Nanobody mutations against the bacterial toxin CcdB

The surface this nanobody covers on CcdB is a patch of mostly hydrophobic strand residues, bordered by an aspartate-bearing loop and a basic stretch containing arginine and lysine. The binder meets it mainly through CDR3.

Target sequence: MGGGRGPALREVPAVLMRFDVHRVAGSDVTLALKVQSDFHDHLDTCVVVPLIPLARTKMKPALRLQPVFNVAGQPYMLATPALASVPVGDLGDRVGSLADQHSVIVDALDFLFQGF

Starting nanobody: EVQLVESGGGLVQPGGSLRLSCAASGRTFSTNAMAWYRQAPGKGRELVAGITSDGSTLYADSVKGRFTISRDNAKNTLYLQMNSLRPEDTAVYYCAADDSPFGTLAMLIYGYGLYWGQGTLVTVSS

In silico complex, binder last:
């Protein structure tokens, strides 16, 4: 009996689109790529993969598993093995989108989970 | 600007002990992962010990039972107590701290997005 909407909308949650790139609370330089389907945007958490500035990596990216993308003019490595769930409230400003790279991103995720 | 400054390295005989310290400044890392890595001459940098955001610890197999990682959140400082030292432990030891709230073991193991210190040399020699 108590499931109705609240008495007034307070704040509309930020629109999150799959493959958008966001700043993350508590990080100076690491970005988050939304890899969770938009179908699940009702959840309080969001599954993301960190994007690490290439200049800050101490290792060569593994080509297929850790692709490199240009985000706002700088190269970032997708740290696919560090995939994580974060509270939606920890995602900050959108800084870009990698939707045009979706097949490369999905391939890295498939490689992580399936090995092929 | 974030800085990590290691201290406590030096020359020690086999079987001896050293305690490394890493003072962090420029931000607090009490809820972030931190770790010690080492690099021996001619070899790659390897994880020695890590402490995750929730306080869990992990150790390389070669140091388990001999080394202890800890931190003092009030001082924003990471420690590595090294006991029963061996010549194979000779390396430059680096402190590292995670930049982000992700704090996962993968970030530590792969060295993703870490701030790095400049290193302190440990030499174990008779």
């Amino acid at each position: 009996m108590g499931g109705g909407r609240g008495p007034a909308l307070r704040e509309v949650p930020a629109v999150l689109m799959r493959f958008d790139v966001h700043r993350v609370a508590g990080s100076d330089v690491t970005l988050a790529l939304k890899v969770q389907s938009d179908f699940h945007d009702h959840l309080d958490t969001c599954v993301v993969v960190p994007l690490i500035p290439l200049a800050r990596t101490k290792m060569k990216p593994a080509l297929r598993l850790q692709p490199v993308f240009n985000v706002a003019g700088q190269p970032y490595m997708l740290a696919t093995p560090a995939l994580a769930s974060v509270p939606v409230g920890d995602l900050g400003d959108r800084v870009g989108s990698l939707a045009d790279q979706h097949s490369v991103i999905v391939d890295a995720l498939d490689f992580l989970f399936q090995g092929f | 600007e974030v800085q990590l400054v290691e201290s406590g390295g030096g020359l020690v005989q086999p079987g001896g002990s050293l305690r490394l310290s890493c003072a962090a400044s420029g931000r607090t890392f009490s809820t972030n992962a931190m770790a010690w890595y080492r690099q021996a001459p001619g070899k790659g940098r390897e994880l020695v010990a890590g402490i995750t955001s929730d306080g869990s610890t992990l150790y390389a197999d070669s140091v388990k039972g001999r080394f202890t990682i800890s931190r003092d959140n009030a001082k924003n400082t990471l420690y590595l107590q090294m006991n029963s030292l061996r010549p194979e432990d000779t390396a430059v030891y680096y402190c590292a701290a995670d930049d982000s709230p992700f704090g996962t073991l993968a970030m530590l193991i792969y060295g993703y997005g870490l701030y790095w210190g400049q290193g302190t040399l440990v030499t174990v020699s008779s």

Numbering runs sequentially along each chain, with no antibody scheme applied. All structures and binding effects here are computed rather than measured, so they may be mistaken.

1. The first mutant combines F102L and Y115P in CDR3. Phe102 covers target Val24, Thr30, Val48, Pro50, Ala84 and Val86, while Tyr115 hydrogen-bonds to target Asp28 and leans on Arg56. For this binder, the pair is predicted to hinder binding severely. No reliable pose emerges. Lost aromatic contacts or a backbone constrained by proline could be responsible.

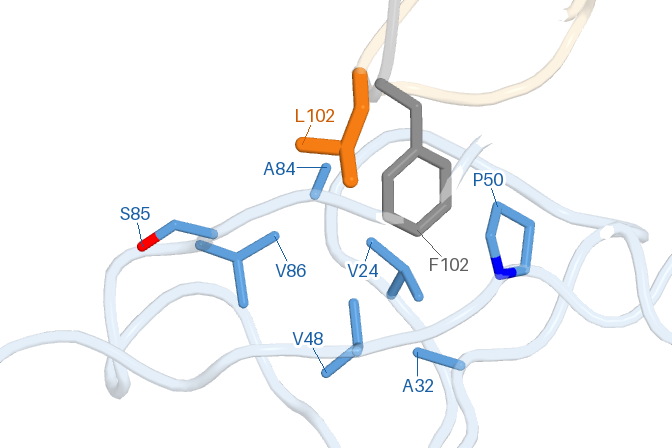
F102L near target Val24, Val48, Pro50 and Val86, with the old side chain gray, the new one orange and target residues blue. Only one of the repeated predictions is pictured each time, with dashes for its possible hydrogen bonds; the discussion ignores those that don't recur across predictions.

2. D98Q changes a CDR3 aspartate with no consistent target contact. With it in place, the binder is expected to fall far below the starting design. It cannot be placed confidently, and contacts don't explain why; perhaps Asp98 helps shape CDR3.

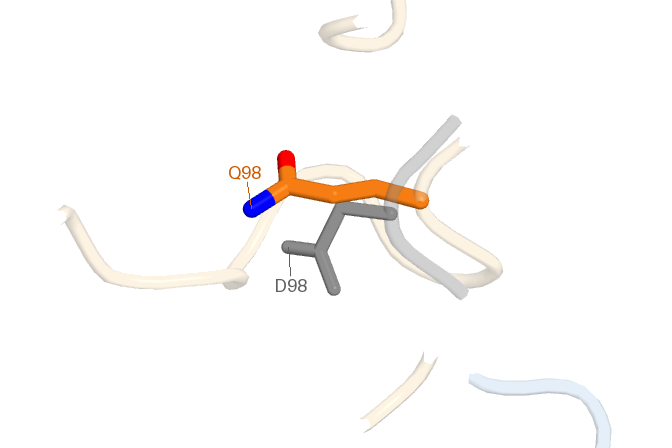
D98Q, with no target residue near enough to draw.

3. L58I alters a CDR2 residue with no lasting target contact, and S100W replaces a CDR3 serine resting on target Thr30. By the model's reckoning, this mutant binds more strongly than the start, and both mutations carry forward. Ile58 stays unengaged, but Trp100 spans target Val24, Thr30, Ala32, Val48 and Pro50. Binder Phe102 gives up part of that patch and reaches target Asp90. Burial of the broad indole ring probably drives the gain.

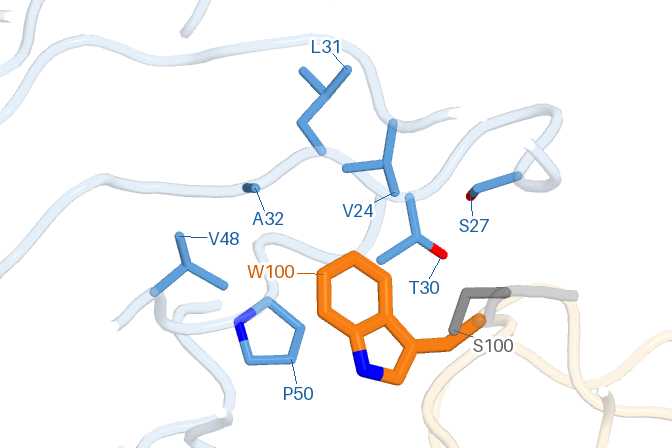
S100W with target Val24, Thr30, Ala32, Val48 and Pro50.

4. W100A cuts that tryptophan on the hydrophobic patch down to a methyl group. The computed verdict is detrimental. Ala100 touches only target Thr30, and binder Phe102's return to target Pro50 apparently cannot compensate. Since Ile58 remains, this isolates the value of Trp100.

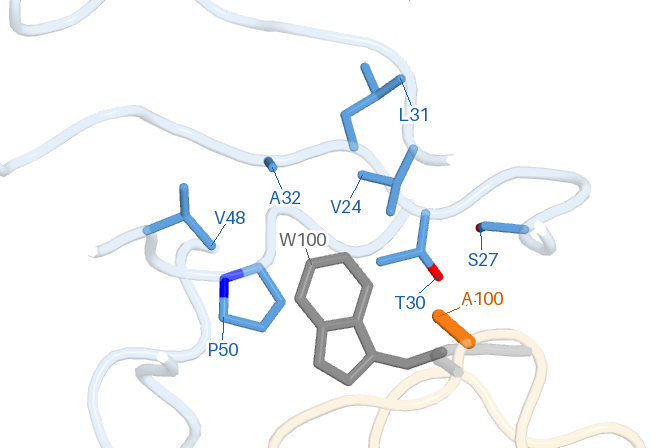
W100A with target Val24, Thr30, Ala32, Val48 and Pro50.

5. D99F replaces a CDR3 aspartate that hydrogen-bonds to target Ser27 and Thr30 and to the backbone from Asp28 through Thr30. The mutation is predicted to hinder binding greatly. There is no dependable pose, plausibly because a bulky nonpolar ring offers this loop no hydrogen bonds.

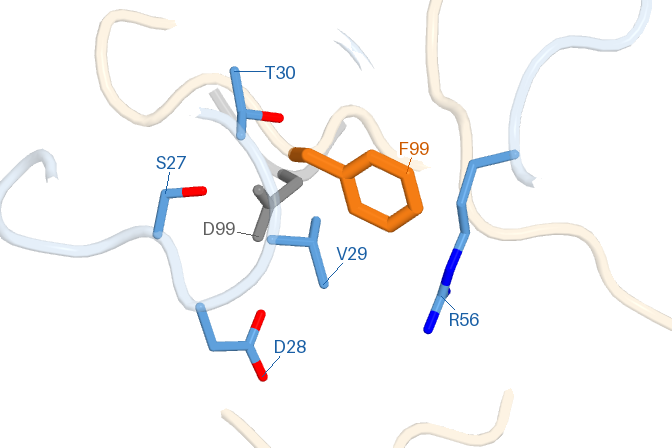
D99F beside target Ser27, Asp28, Val29 and Thr30.

6. W100L changes the tryptophan on the strands, and G113D changes a CDR3 glycine whose backbone hydrogen-bonds to target Arg56. With both in place, the modelled binder underperforms the best design so far. Leu100 keeps target Val24, Thr30 and Pro50 but misses Ala32 and Val48. Asp113 hydrogen-bonds to target Thr30 and touches Ile52. Leucine's smaller reach is the likelier cause.

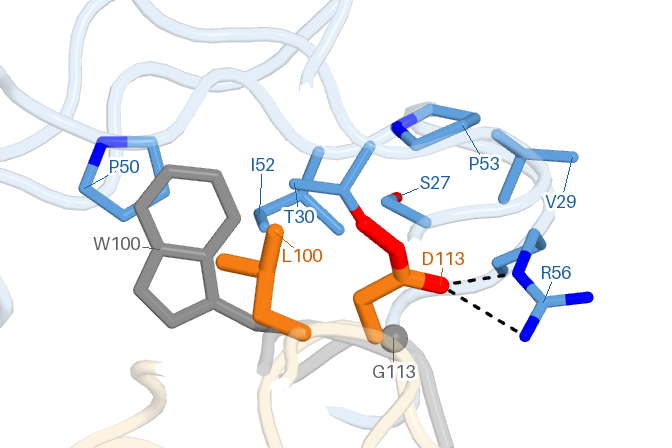
W100L and G113D among target Thr30, Pro50, Ile52 and Arg56.

7. N32Y replaces a CDR1 asparagine that grazes target Gly26, and I109R a CDR3 isoleucine with no regular target partner. The model rates this mutant a stronger binder than the best design so far, so both mutations stay. Tyr32 lies against target Gly26 and hydrogen-bonds to its backbone, while Arg109 finds no stable contact. Glycine leaves backbone accessible to a flat ring, which may explain the gain, though the two mutations' contributions are not separated.

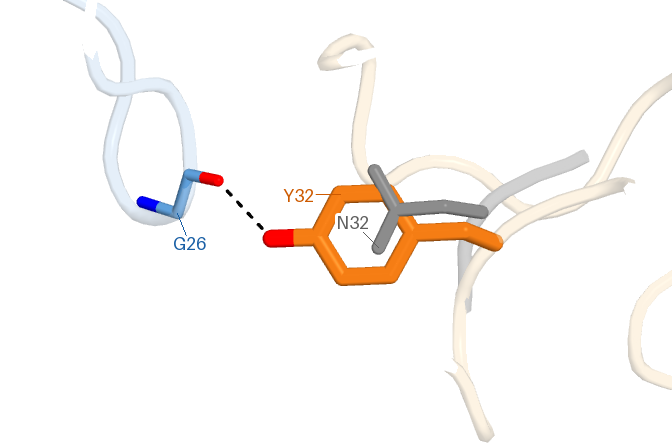
N32Y next to target Gly26.

8. A106W and Y112W both sit in CDR3. Ala106 touches target Ala82; Tyr112 nestles among target Ile52, Met77, Ala79 and Ala82 and hydrogen-bonds to Gln66. The predicted verdict is strongly detrimental. Both tryptophans contact target Pro81 instead of Ala82, the Gln66 hydrogen bond disappears, and binder Tyr32 loses its bond to target Gly26. One or both rings may be too large to seat well.

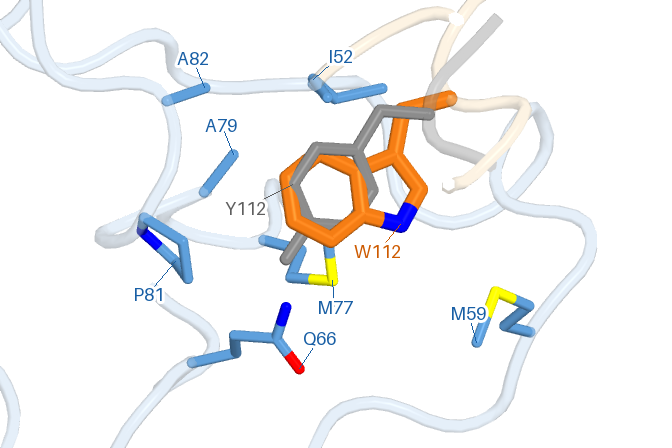
Y112W among target Ile52, Gln66, Met77, Ala79 and Pro81.

9. D99T changes the aspartate bonded to the target loop, and L114D a CDR3 leucine resting on target Arg56. For this binder, the pair is computed to be roughly binding-neutral, and it is not kept. Thr99 retains a hydrogen bond to the backbone of target Asp28, while Asp114 touches target Val29 and bonds through its own backbone to Arg56. A small polar residue may suffice at 99, or Asp114 may offset a loss.

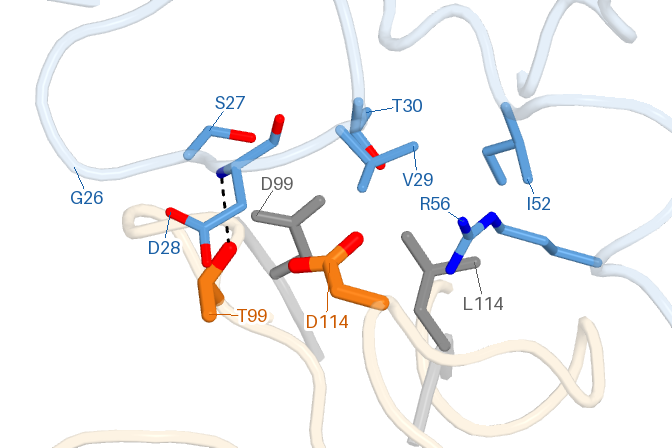
D99T and L114D with target Asp28, Val29, Thr30 and Arg56.

10. G113D now comes alone, at a glycine that only brushes target Arg56. With it in place, the binder about matches the best design so far in the prediction, and glycine stays. Asp113 gains a salt bridge to target Arg56 and a hydrogen bond to Thr30, but binder Asp99 and Met107 lose contacts. Those losses, or the cost of desolvating a charge, may cancel the benefit. This also points to W100L as the liability in mutant 6.

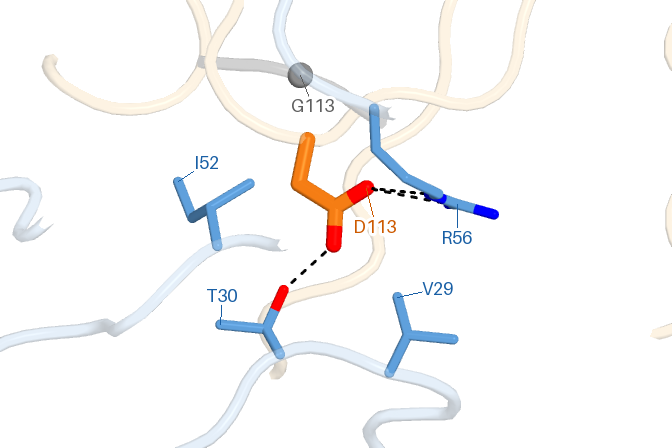
G113D with target Val29, Thr30, Ile52 and Arg56.

11. D99A removes the carboxylate holding the target loop, and Y112T removes the ring lying against target Ile52 and Met77 and bonded to Gln66. By the model's reckoning, this is a far weaker binder than the best design so far. No trustworthy pose results. Both sites probably lose their grip, but the blame cannot be apportioned.

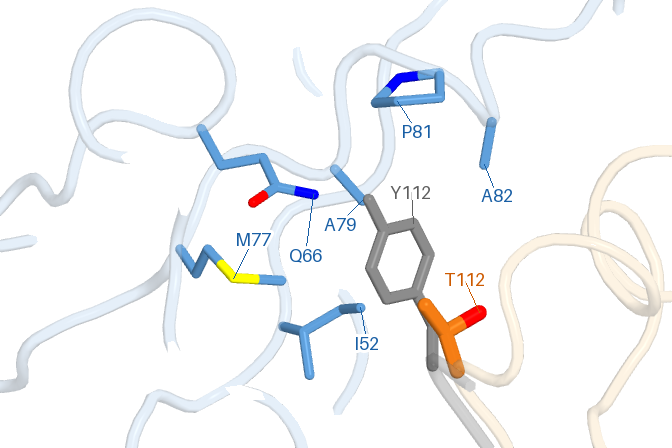
Y112T, overlaid on the earlier design's pose, with target Ile52, Gln66, Met77 and Ala82.

12. D99L replaces the same loop-binding aspartate, while P101N replaces a CDR3 proline touching target Val24 and Gly26. The pair is scored as heavily detrimental to predicted binding. Its placement is uncertain. Leucine's side chain cannot hydrogen-bond, and losing proline may also loosen CDR3.

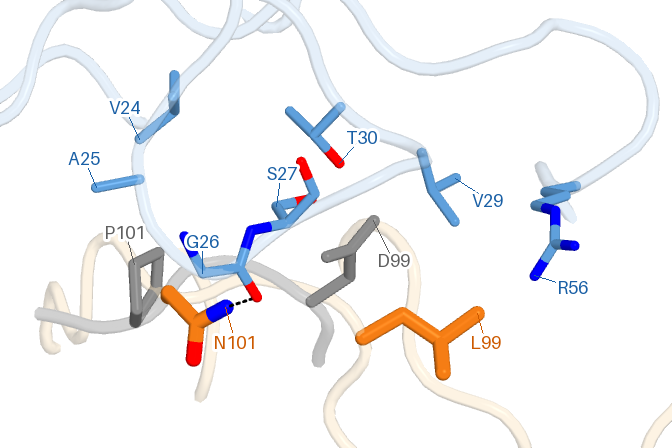
D99L and P101N near target Val24, Gly26, Ser27 and Thr30.

13. G111E adds a side chain to a CDR3 glycine in glancing contact with target Met59. For this binder, it is predicted to help binding, and it is kept. Glu111 only skims target Arg56 and Lys58, while contacts shift elsewhere in CDR3. Direct contacts don't explain the gain, though longer-range attraction to those basic residues might.

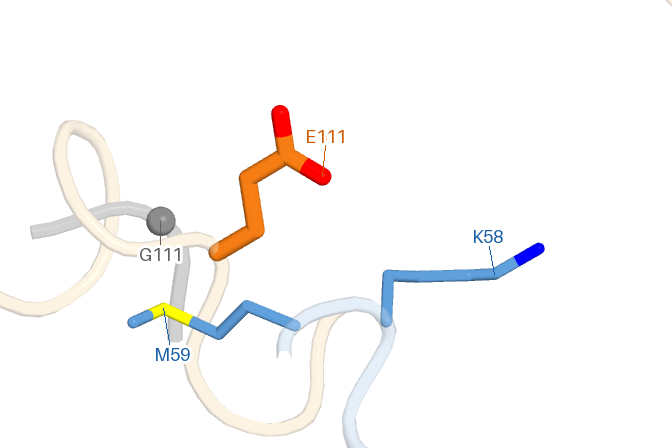
G111E near target Lys58 and Met59.

14. W100S restores serine where tryptophan covers target Val24, Thr30, Ala32, Val48 and Pro50. With serine back, the binder is expected to trail the best design so far by a wide margin. The model settles on no convincing pose, consistent with this patch needing a large hydrophobic partner.

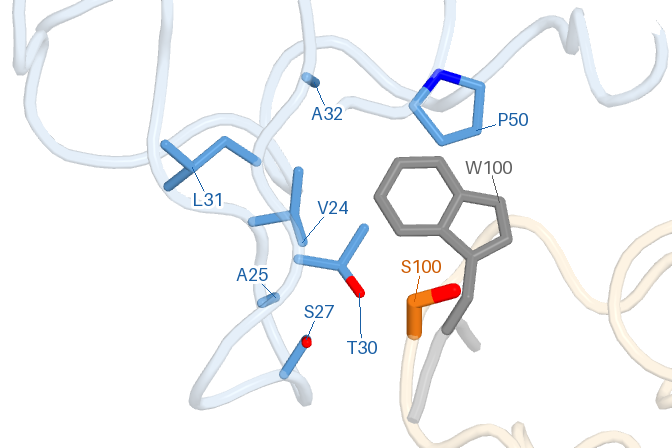
W100S with target Val24, Thr30, Ala32 and Pro50.

15. Y32T changes the CDR1 tyrosine bonded to target Gly26, and Y110R a CDR3 tyrosine lying on target Met59. The model makes this mutant a weaker binder than the best design so far. Both new side chains scarcely reach those partners, suggesting that lost aromatic packing at either or both sites is the cost.

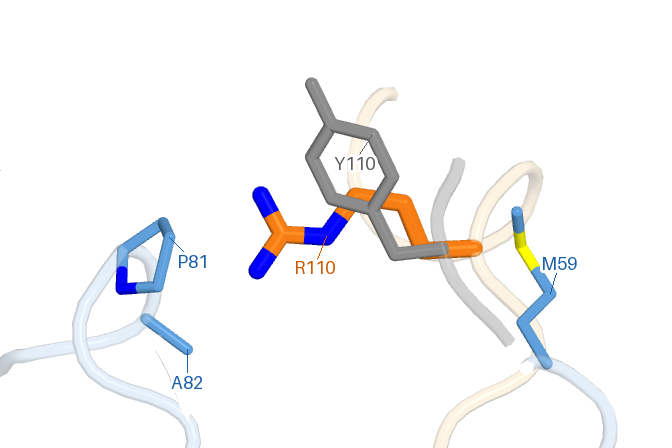
Y110R with target Met59, Pro81 and Ala82.

The best design overall is mutant 13, which carries N32Y, L58I, S100W, I109R and G111E. It is predicted to bind far better than the start, with moderate confidence in the modelled interface.

Final nanobody: EVQLVESGGGLVQPGGSLRLSCAASGRTFSTYAMAWYRQAPGKGRELVAGITSDGSTIYADSVKGRFTISRDNAKNTLYLQMNSLRPEDTAVYYCAADDWPFGTLAMLRYEYGLYWGQGTLVTVSS

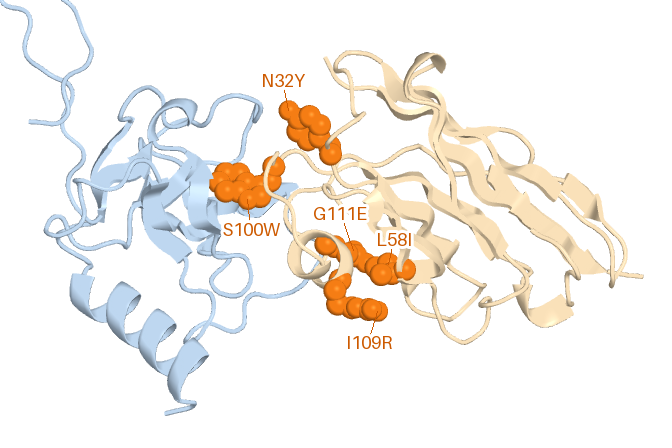
The final complex, with the target pale blue, the binder pale orange and side chains that differ from the start as orange spheres.

For CcdB, the predictions favor a large aromatic at binder position 100, covering target Val24, Val48 and Pro50, with Phe102 alongside. Position 99 suits a small hydrogen-bonding residue facing the target's Ser27 to Thr30 loop: aspartate, or threonine when accompanied by L114D. Tyrosines at binder positions 32, 110 and 112 also look favorable, though that evidence comes from paired mutations, and glutamate at 111 suits the basic edge.

The predictions argue against shrinking binder Trp100, making position 99 nonpolar, putting tryptophans at both 106 and 112, or combining F102L with Y115P. They also favor keeping binder Asp98, even though it has no consistent contact with the target.